Scientist: The site on bacterial HPr, a phosphocarrier protein, mixes exposed hydrophobic side chains with polar and positively charged ones. How does a nanobody cover the first kind while satisfying the others?

The target sequence is MATIQTTIEIKEGDGLHARPASELAALAKTFKSDITLGFASKEANARSIISMLALGLKKGSVINLKADGEDSEEAIQEVIKFFENIH

The starting nanobody is QVQLQESGGGLVQTGGSLRLSCKASGRTSGTFDMAWSRQAPGKQREFVASIDLGSGNTYYSGSVKGRFTVSRDNAKETVYLQMNDLKPEDSAVYYCAAVQYVDLPSPPVPTIYWGRGTQVTVSS

Here is the predicted structure of the unmutated complex.
Amino acid sequence: MATIQTTIEIKEGDGLHARPASELAALAKTFKSDITLGFASKEANARSIISMLALGLKKGSVINLKADGEDSEEAIQEVIKFFENIH
Amino acid sequence: QVQLQESGGGLVQTGGSLRLSCKASGRTSGTFDMAWSRQAPGKQREFVASIDLGSGNTYYSGSVKGRFTVSRDNAKETVYLQMNDLKPEDSAVYYCAAVQYVDLPSPPVPTIYWGRGTQVTVSS
């Protein structure tokens, strides 16, 4: 299937620290698509907790989400929901 | 707690290869990810590569993809970084990291442990 990209703003919480990063990694592992987070000229694979922590995401960060694979539409929507429910 | 010891760094010419090792000792149970990061003078530490110890899946930064390979030795709890086609931009201190669940608090929160690093210098 195709590559889908969108941008989101992190509106709530203290950003993507260790606990939410591990939860996002677990979610990302349920999809066949590769999910990439982009911020400040850096990228992270959502299955890698350490790569996501290296992005330094905070409340107010605007990130690029990319999903590439056959379930990319569902993957993007579930990741958007994850960030909407972060605290 | 887990202790991480990097080795294998050194001086190498552009285009050369090095293989880094990271040996985990102490409390190694509960480790589920291991990774390499690097820090050059005056720059922020950046992600290089990681491996999911359960599945064996590997992940790379764009700057090293195709040149570096992360792997593991499950019998010895050692992770390796094979670095090929090295460039001066790859010069840095390379740090090993491990992610573990510790039993406190409940539910467990993942904790990240860092090694002390090994220097890689790539000359022109």
């Amino acid at each position: 299937m195709a590559t889908i990209q969108t941008t989101i703003e992190i509106k709530e919480g203290d950003g993507l620290h260790a606990r939410p990063a591990s939860e996002l990694a677990a979610l990302a592992k349920t999809f066949k698509s590769d999910i990439t987070l982009g911020f400040a000229s850096k990228e992270a694979n959502a299955r890698s907790i350490i790569s996501m922590l290296a992005l330094g995401l905070k409340k107010g960060s605007v990130i690029n989400l990319k999903a590439d694979g056959e379930d990319s539409e569902e993957a993007i929507q579930e990741v958007i929901k994850f960030f909407e429910n972060i605290h | 707690q887990v202790q991480l010891q990097e080795s294998g760094g050194g001086l190498v010419q552009t285009g050369g290869s090095l293989r880094l090792s990271c040996k985990a000792s102490g409390r190694t149970s509960g480790t589920f990810d291991m990774a390499w990061s690097r820090q050059a003078p005056g720059k922020q530490r950046e992600f290089v590569a990681s491996i999911d110890l359960g599945s064996g899946n590997t992940y790379y930064s764009g700057s090293v993809k195709g040149r570096f390979t992360v792997s593991r030795d499950n019998a010895k709890e050692t992770v390796y970084l094979q670095m090929n086609d090295l460039k001066p931009e790859d010069s840095a201190v390379y740090y090993c990291a491990a992610v573990q669940y510790v039993d406190l608090p409940s539910p467990p929160v993942p904790t990240i442990y860092w090694g002390r690093g090994t220097q890689v210098t790539v000359s022109s």

Colleague: The target's helical I49, I50 and L53 offer a greasy surface, with S48, N45, R47, K29 and R19 among the polar groups around it. Every structure and outcome here is computed, not measured. Numbering runs sequentially along each chain, without an antibody scheme, and each round modifies the baseline, the best design so far.

Scientist: Does D to F at position 52, in CDR2, compromise recognition of the target?

Colleague: Yes, predicted recognition suffers badly. D52 forms a salt bridge with the target's K29, which a neutral ring cannot replace, and the variant has no reliable pose.

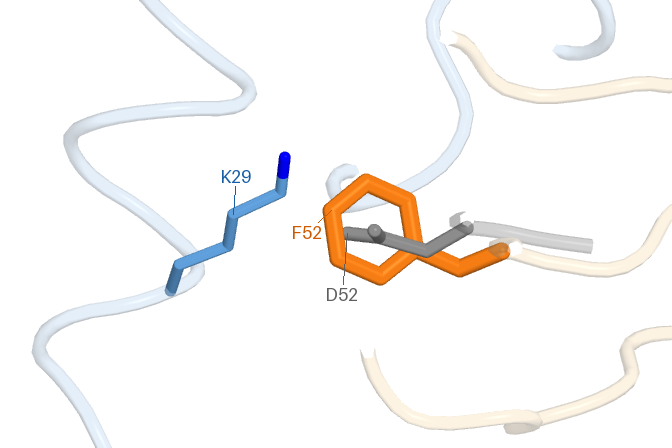
D to F at position 52 near K29, with the old side chain gray, the new one orange and target residues blue. Only one of the repeated predictions is pictured each time, with dashes for its possible hydrogen bonds; only those that persist from model to model count as bonds in the text.

Scientist: Does I to V at position 112, in CDR3, leave affinity intact?

Colleague: Predicted affinity actually increases. I112 rests against the target's L53, whereas V112 meets its I50. The shorter hydrophobic side chain may fit this patch more comfortably. V112 joins the baseline.

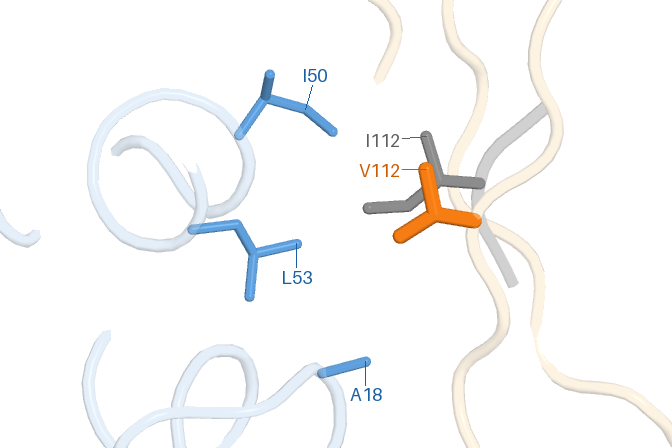
I to V at position 112, with target A18, I50 and L53.

Scientist: Would you estimate that S to R at position 50, in CDR2, improves, impairs or maintains binding?

Colleague: It likely impairs it severely. S50 hydrogen-bonds to the target's S48. No dependable pose emerges with arginine, which may be too big for a spot suited to a small hydroxyl.

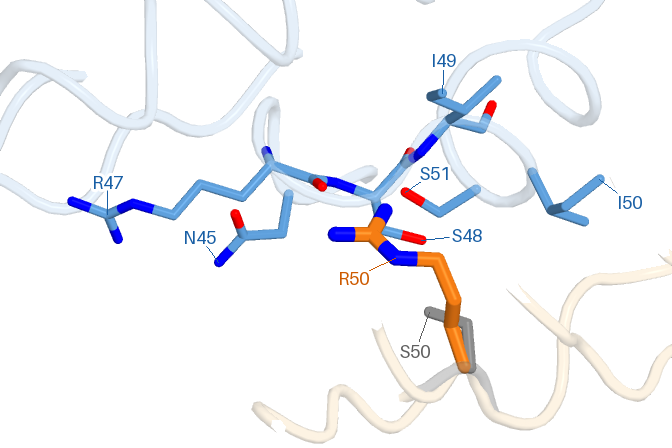
S to R at position 50, overlaid on the earlier pose near target S48.

Scientist: What is your best estimate for V to W at position 99, in CDR3?

Colleague: Binding weakens greatly, by this estimate. V99 sits against the target's I50. Tryptophan is also hydrophobic but much larger, so crowding is plausible, though the variant's placement is too uncertain to tell.

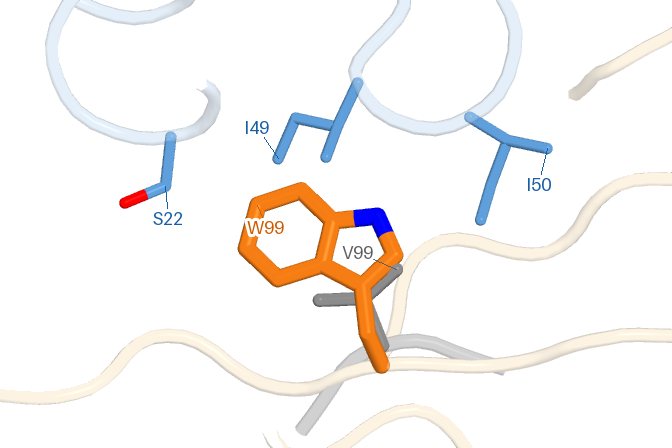
V to W at position 99, overlaid on the earlier pose near target I49 and I50.

Scientist: Does D to W at position 52 compromise recognition?

Colleague: Yes, heavily, in the prediction. W52 lies against the target's K29, but the salt bridge is gone. Together with phenylalanine, this suggests that aromatic bulk is a poor exchange for that charge pair.

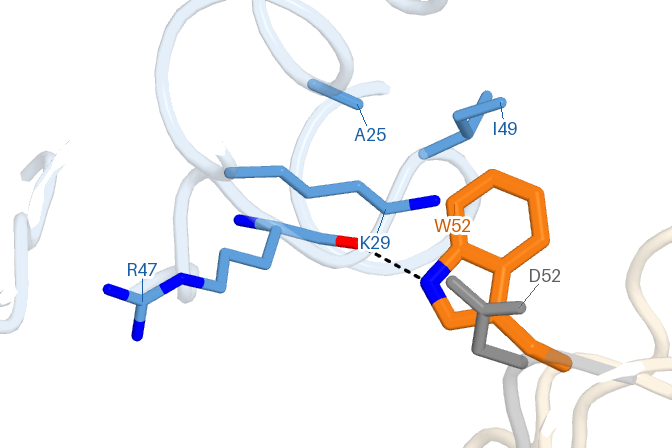
D to W at position 52, with target K29, R47 and I49.

Scientist: Does affinity survive Y to A at position 59, in CDR2?

Colleague: No, predicted affinity drops sharply. Y59 spreads across the target's N45, R47 and S48, while alanine reaches only N45. The ring's broad coverage probably matters.

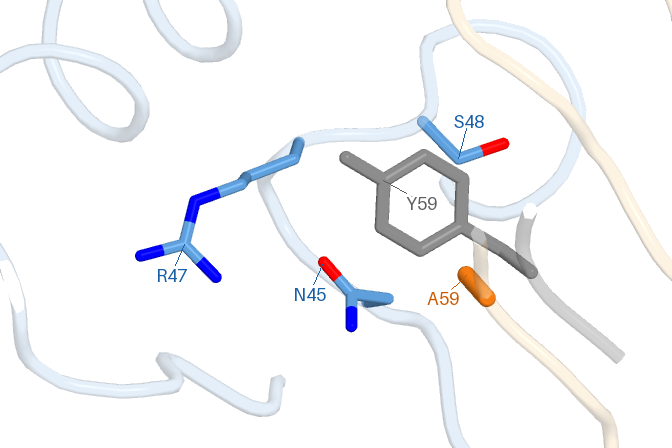
Y to A at position 59, with target N45, R47 and S48.

Scientist: Estimate the effect on binding of P to W at position 110, in CDR3.

Colleague: It is likely much impaired. P110 nestles against the target's helical A18, R19 and S22, and tryptophan yields no trustworthy pose. Proline's compact shape and restricted backbone may both contribute.

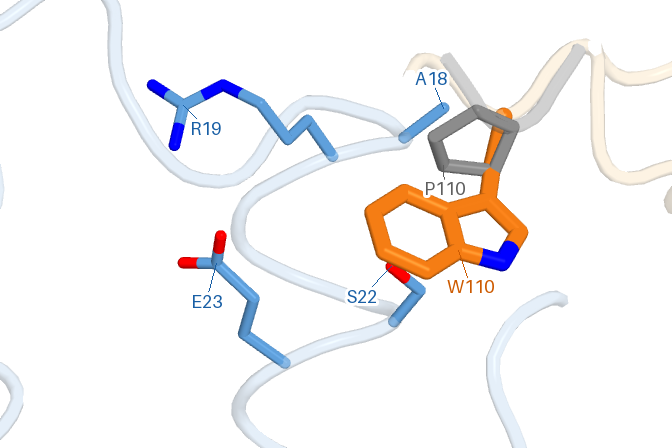
P to W at position 110, overlaid on the earlier pose near target A18, R19 and S22.

Scientist: Does S to H at position 50 strengthen, weaken or preserve binding?

Colleague: It weakens it, by this estimate. H50 keeps the hydrogen bond to the target's S48 and presses against that residue. Elsewhere, however, the binder's D52 loses its salt bridge, Y59 leaves target S48, and P110 leaves target A18. The larger side chain seems to displace the surrounding interface.

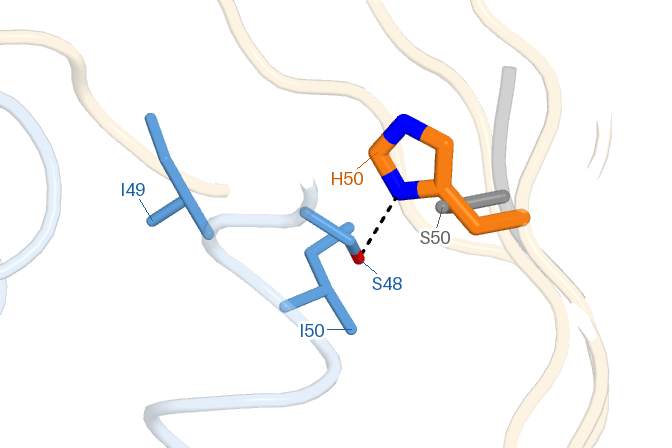
S to H at position 50, with target S48, I49 and I50.

Scientist: Is recognition compromised by Y to R at position 59?

Colleague: Yes, the predicted loss is large, and no convincing pose appears. Arginine gives up the ring and would presumably bring positive charge toward the target's R47.

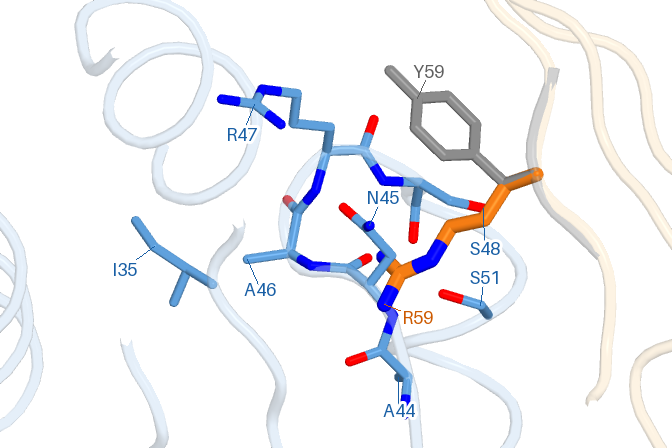
Y to R at position 59, overlaid on the earlier pose near target N45, R47 and S48.

Scientist: Does Y to K at position 59 leave affinity intact?

Colleague: No, computed affinity falls steeply, again without a settled pose. A flexible, positive chain appears to be a poor replacement for tyrosine's flat face beside the target's R47.

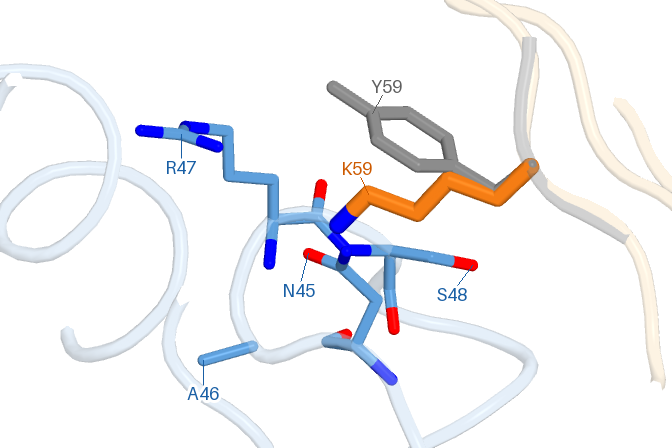
Y to K at position 59, overlaid on the earlier pose near target N45, R47 and S48.

Scientist: Would A to L at position 97, in CDR3, improve, impair or maintain binding?

Colleague: It likely impairs it. A97 only grazes the target's I50, and leucine makes fuller contact. That looks chemically sensible, so the contacts don't explain the decline.

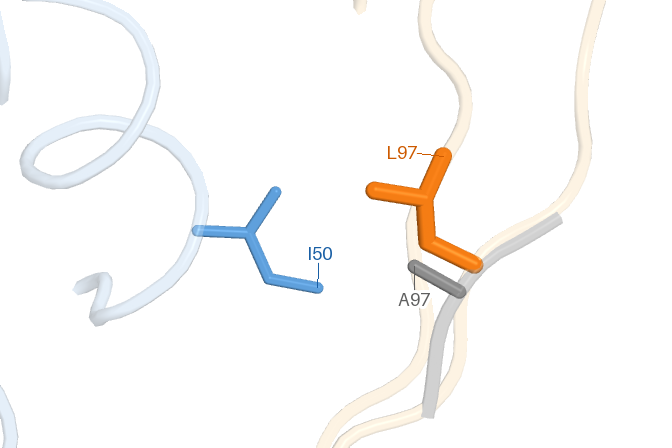
A to L at position 97, with target I50.

Scientist: Could you give me your best estimate for A to L at position 35, in CDR1?

Colleague: Binding weakens greatly, by this estimate. A35 already touches the target's I50, and the leucine variant cannot be placed with confidence. Alanine's small size may be what leaves room for that isoleucine.

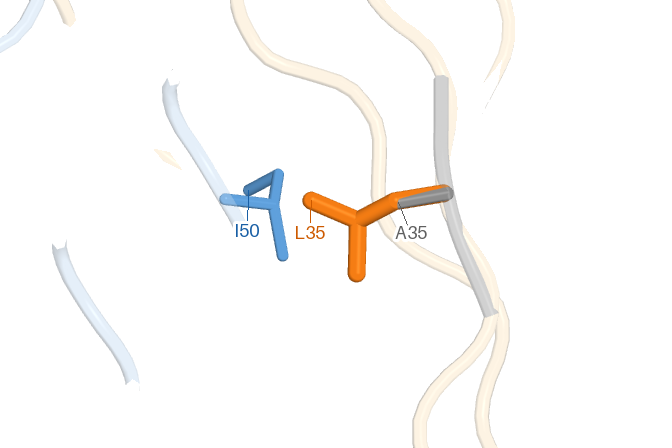
A to L at position 35, overlaid on the earlier pose near target I50.

Scientist: Does S to Y at position 50 compromise recognition?

Colleague: Yes, severely, as modelled, and the pose is unreliable. Tyrosine has a hydroxyl, but carries it much farther out than the serine that bonds to the target's S48. Size could explain all the losses seen at this position.

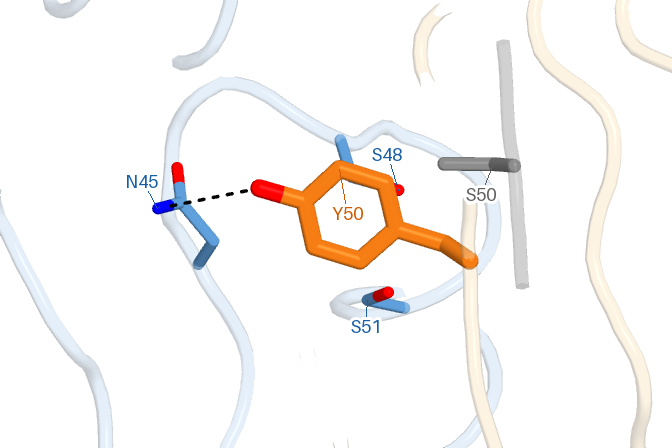
S to Y at position 50, with target N45, S48 and S51.

Scientist: Is affinity intact after P to Q at position 110?

Colleague: No, it is predicted to drop a long way, with no clear binding arrangement. Flexible, polar glutamine probably cannot reproduce proline's close fit against the target's helix.

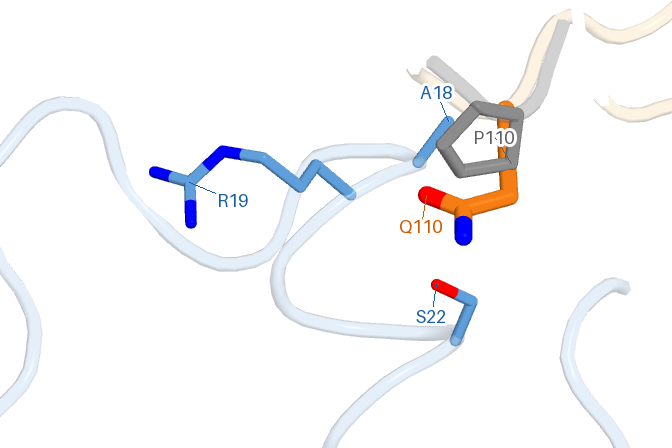
P to Q at position 110, overlaid on the earlier pose near target A18, R19 and S22.

Scientist: Estimate whether D to E at position 33, in CDR1, improves, impairs or maintains binding.

Colleague: It likely improves it. D33 just brushes the target's I49. E33 lies along target S48, I49 and I50, hydrogen-bonding to S48 and to the backbone of both isoleucines. The binder's V99 also gains contact with I49. The extra methylene apparently lets the carboxylate reach the start of a helix, where exposed backbone NH groups welcome an acceptor. E33 joins V112 in the baseline.

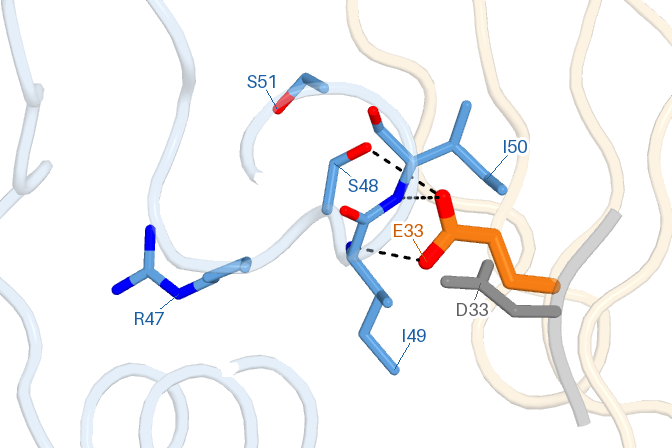
D to E at position 33, with target S48, I49 and I50.

Scientist: And your best estimate for Y to G at position 59?

Colleague: Binding is predicted to weaken greatly. Glycine leaves only a faint touch on the target's N45, and the binder's V99 loses target I49. As with alanine, the missing ring is the likely cause.

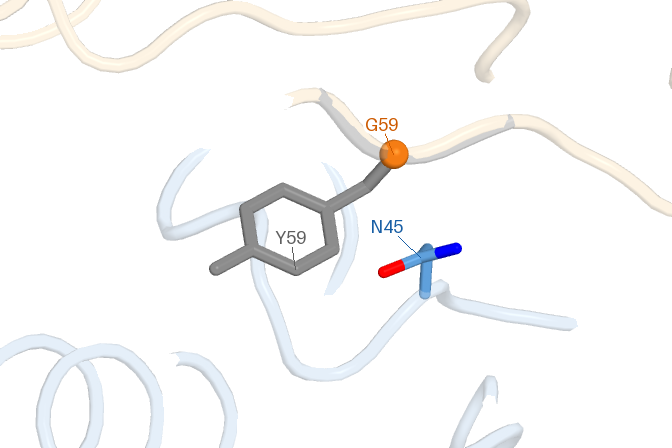
Y to G at position 59 near target N45, with the old binder overlaid on the new pose.

Scientist: With E33 present, does Y to R at position 59 compromise recognition?

Colleague: Yes, the predicted loss is again large. R59 contacts the target's N45 and R47 but not S48, and its positive charge sits close to that of R47. The binder's D52 also loses its salt bridge. Repulsion may add to the cost of removing the ring.

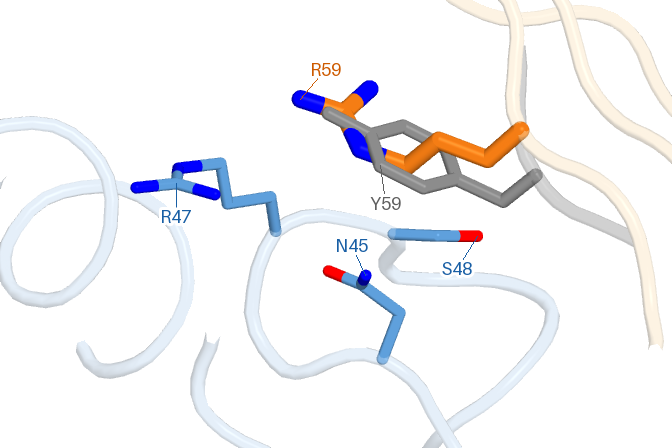
Y to R at position 59, with target N45, R47 and S48.

Scientist: Does P to R at position 110 leave affinity intact?

Colleague: No, modelled affinity drops sharply. R110 touches and hydrogen-bonds to the target's S22 but gives up A18 and R19. The new bond apparently cannot make up for proline's broader fit.

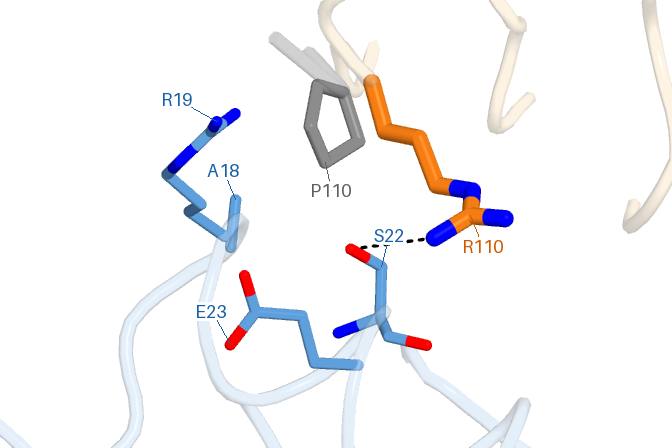
P to R at position 110, with target A18, R19 and S22.

Scientist: Would P to L at position 110 improve, impair or maintain binding?

Colleague: It likely impairs it greatly. Leucine retains only the target's S22, and the binder's V99 loses target I49. Across the substitutions here, proline's shape or rigidity seems to count for more than hydrophobicity alone.

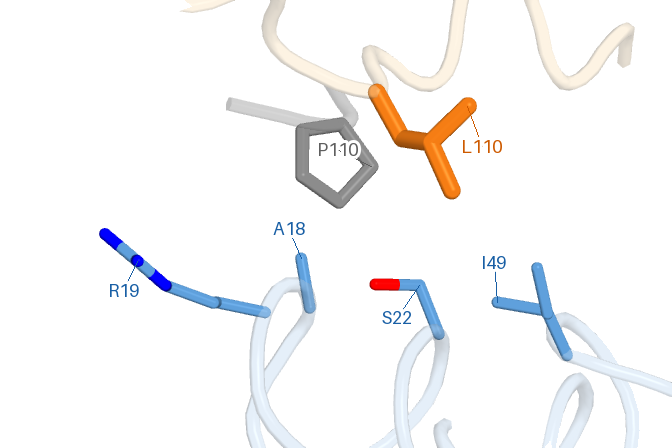
P to L at position 110, with target A18, R19, S22 and I49.

Scientist: Which design comes out best overall?

Colleague: The one combining I to V at position 112 with D to E at position 33. It is predicted to be far better than the start, although its modelled interface is only moderately confident.

Its sequence is QVQLQESGGGLVQTGGSLRLSCKASGRTSGTFEMAWSRQAPGKQREFVASIDLGSGNTYYSGSVKGRFTVSRDNAKETVYLQMNDLKPEDSAVYYCAAVQYVDLPSPPVPTVYWGRGTQVTVSS

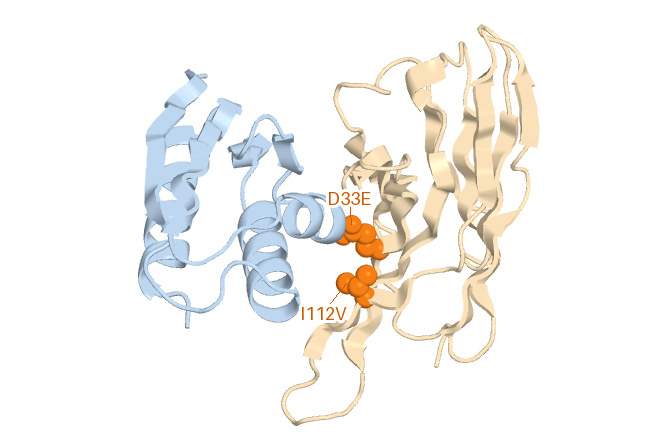
The final complex, with the target pale blue, the binder pale orange and the changed side chains as orange spheres.

Scientist: So what does this target want from a binder?

Colleague: The predictions favor a close hydrophobic fit around the target's I49 and I50, supplied by the binder's F32, A35, V99, V112 and framework F47. On the polar side, they favor glutamate at binder position 33 to reach the helix backbone, a small serine at 50 for target S48, and aspartate at 52 for target K29. Tyrosine at 59 covers the target's N45, R47 and S48, and proline at 110 fits against its A18, R19 and S22.

They argue against extra bulk at binder positions 35, 50, 97 and 99, aromatics at 52, tiny or positive residues at 59, and replacing proline at 110. An added contact is no guarantee of a better prediction, especially when existing ones are lost with it.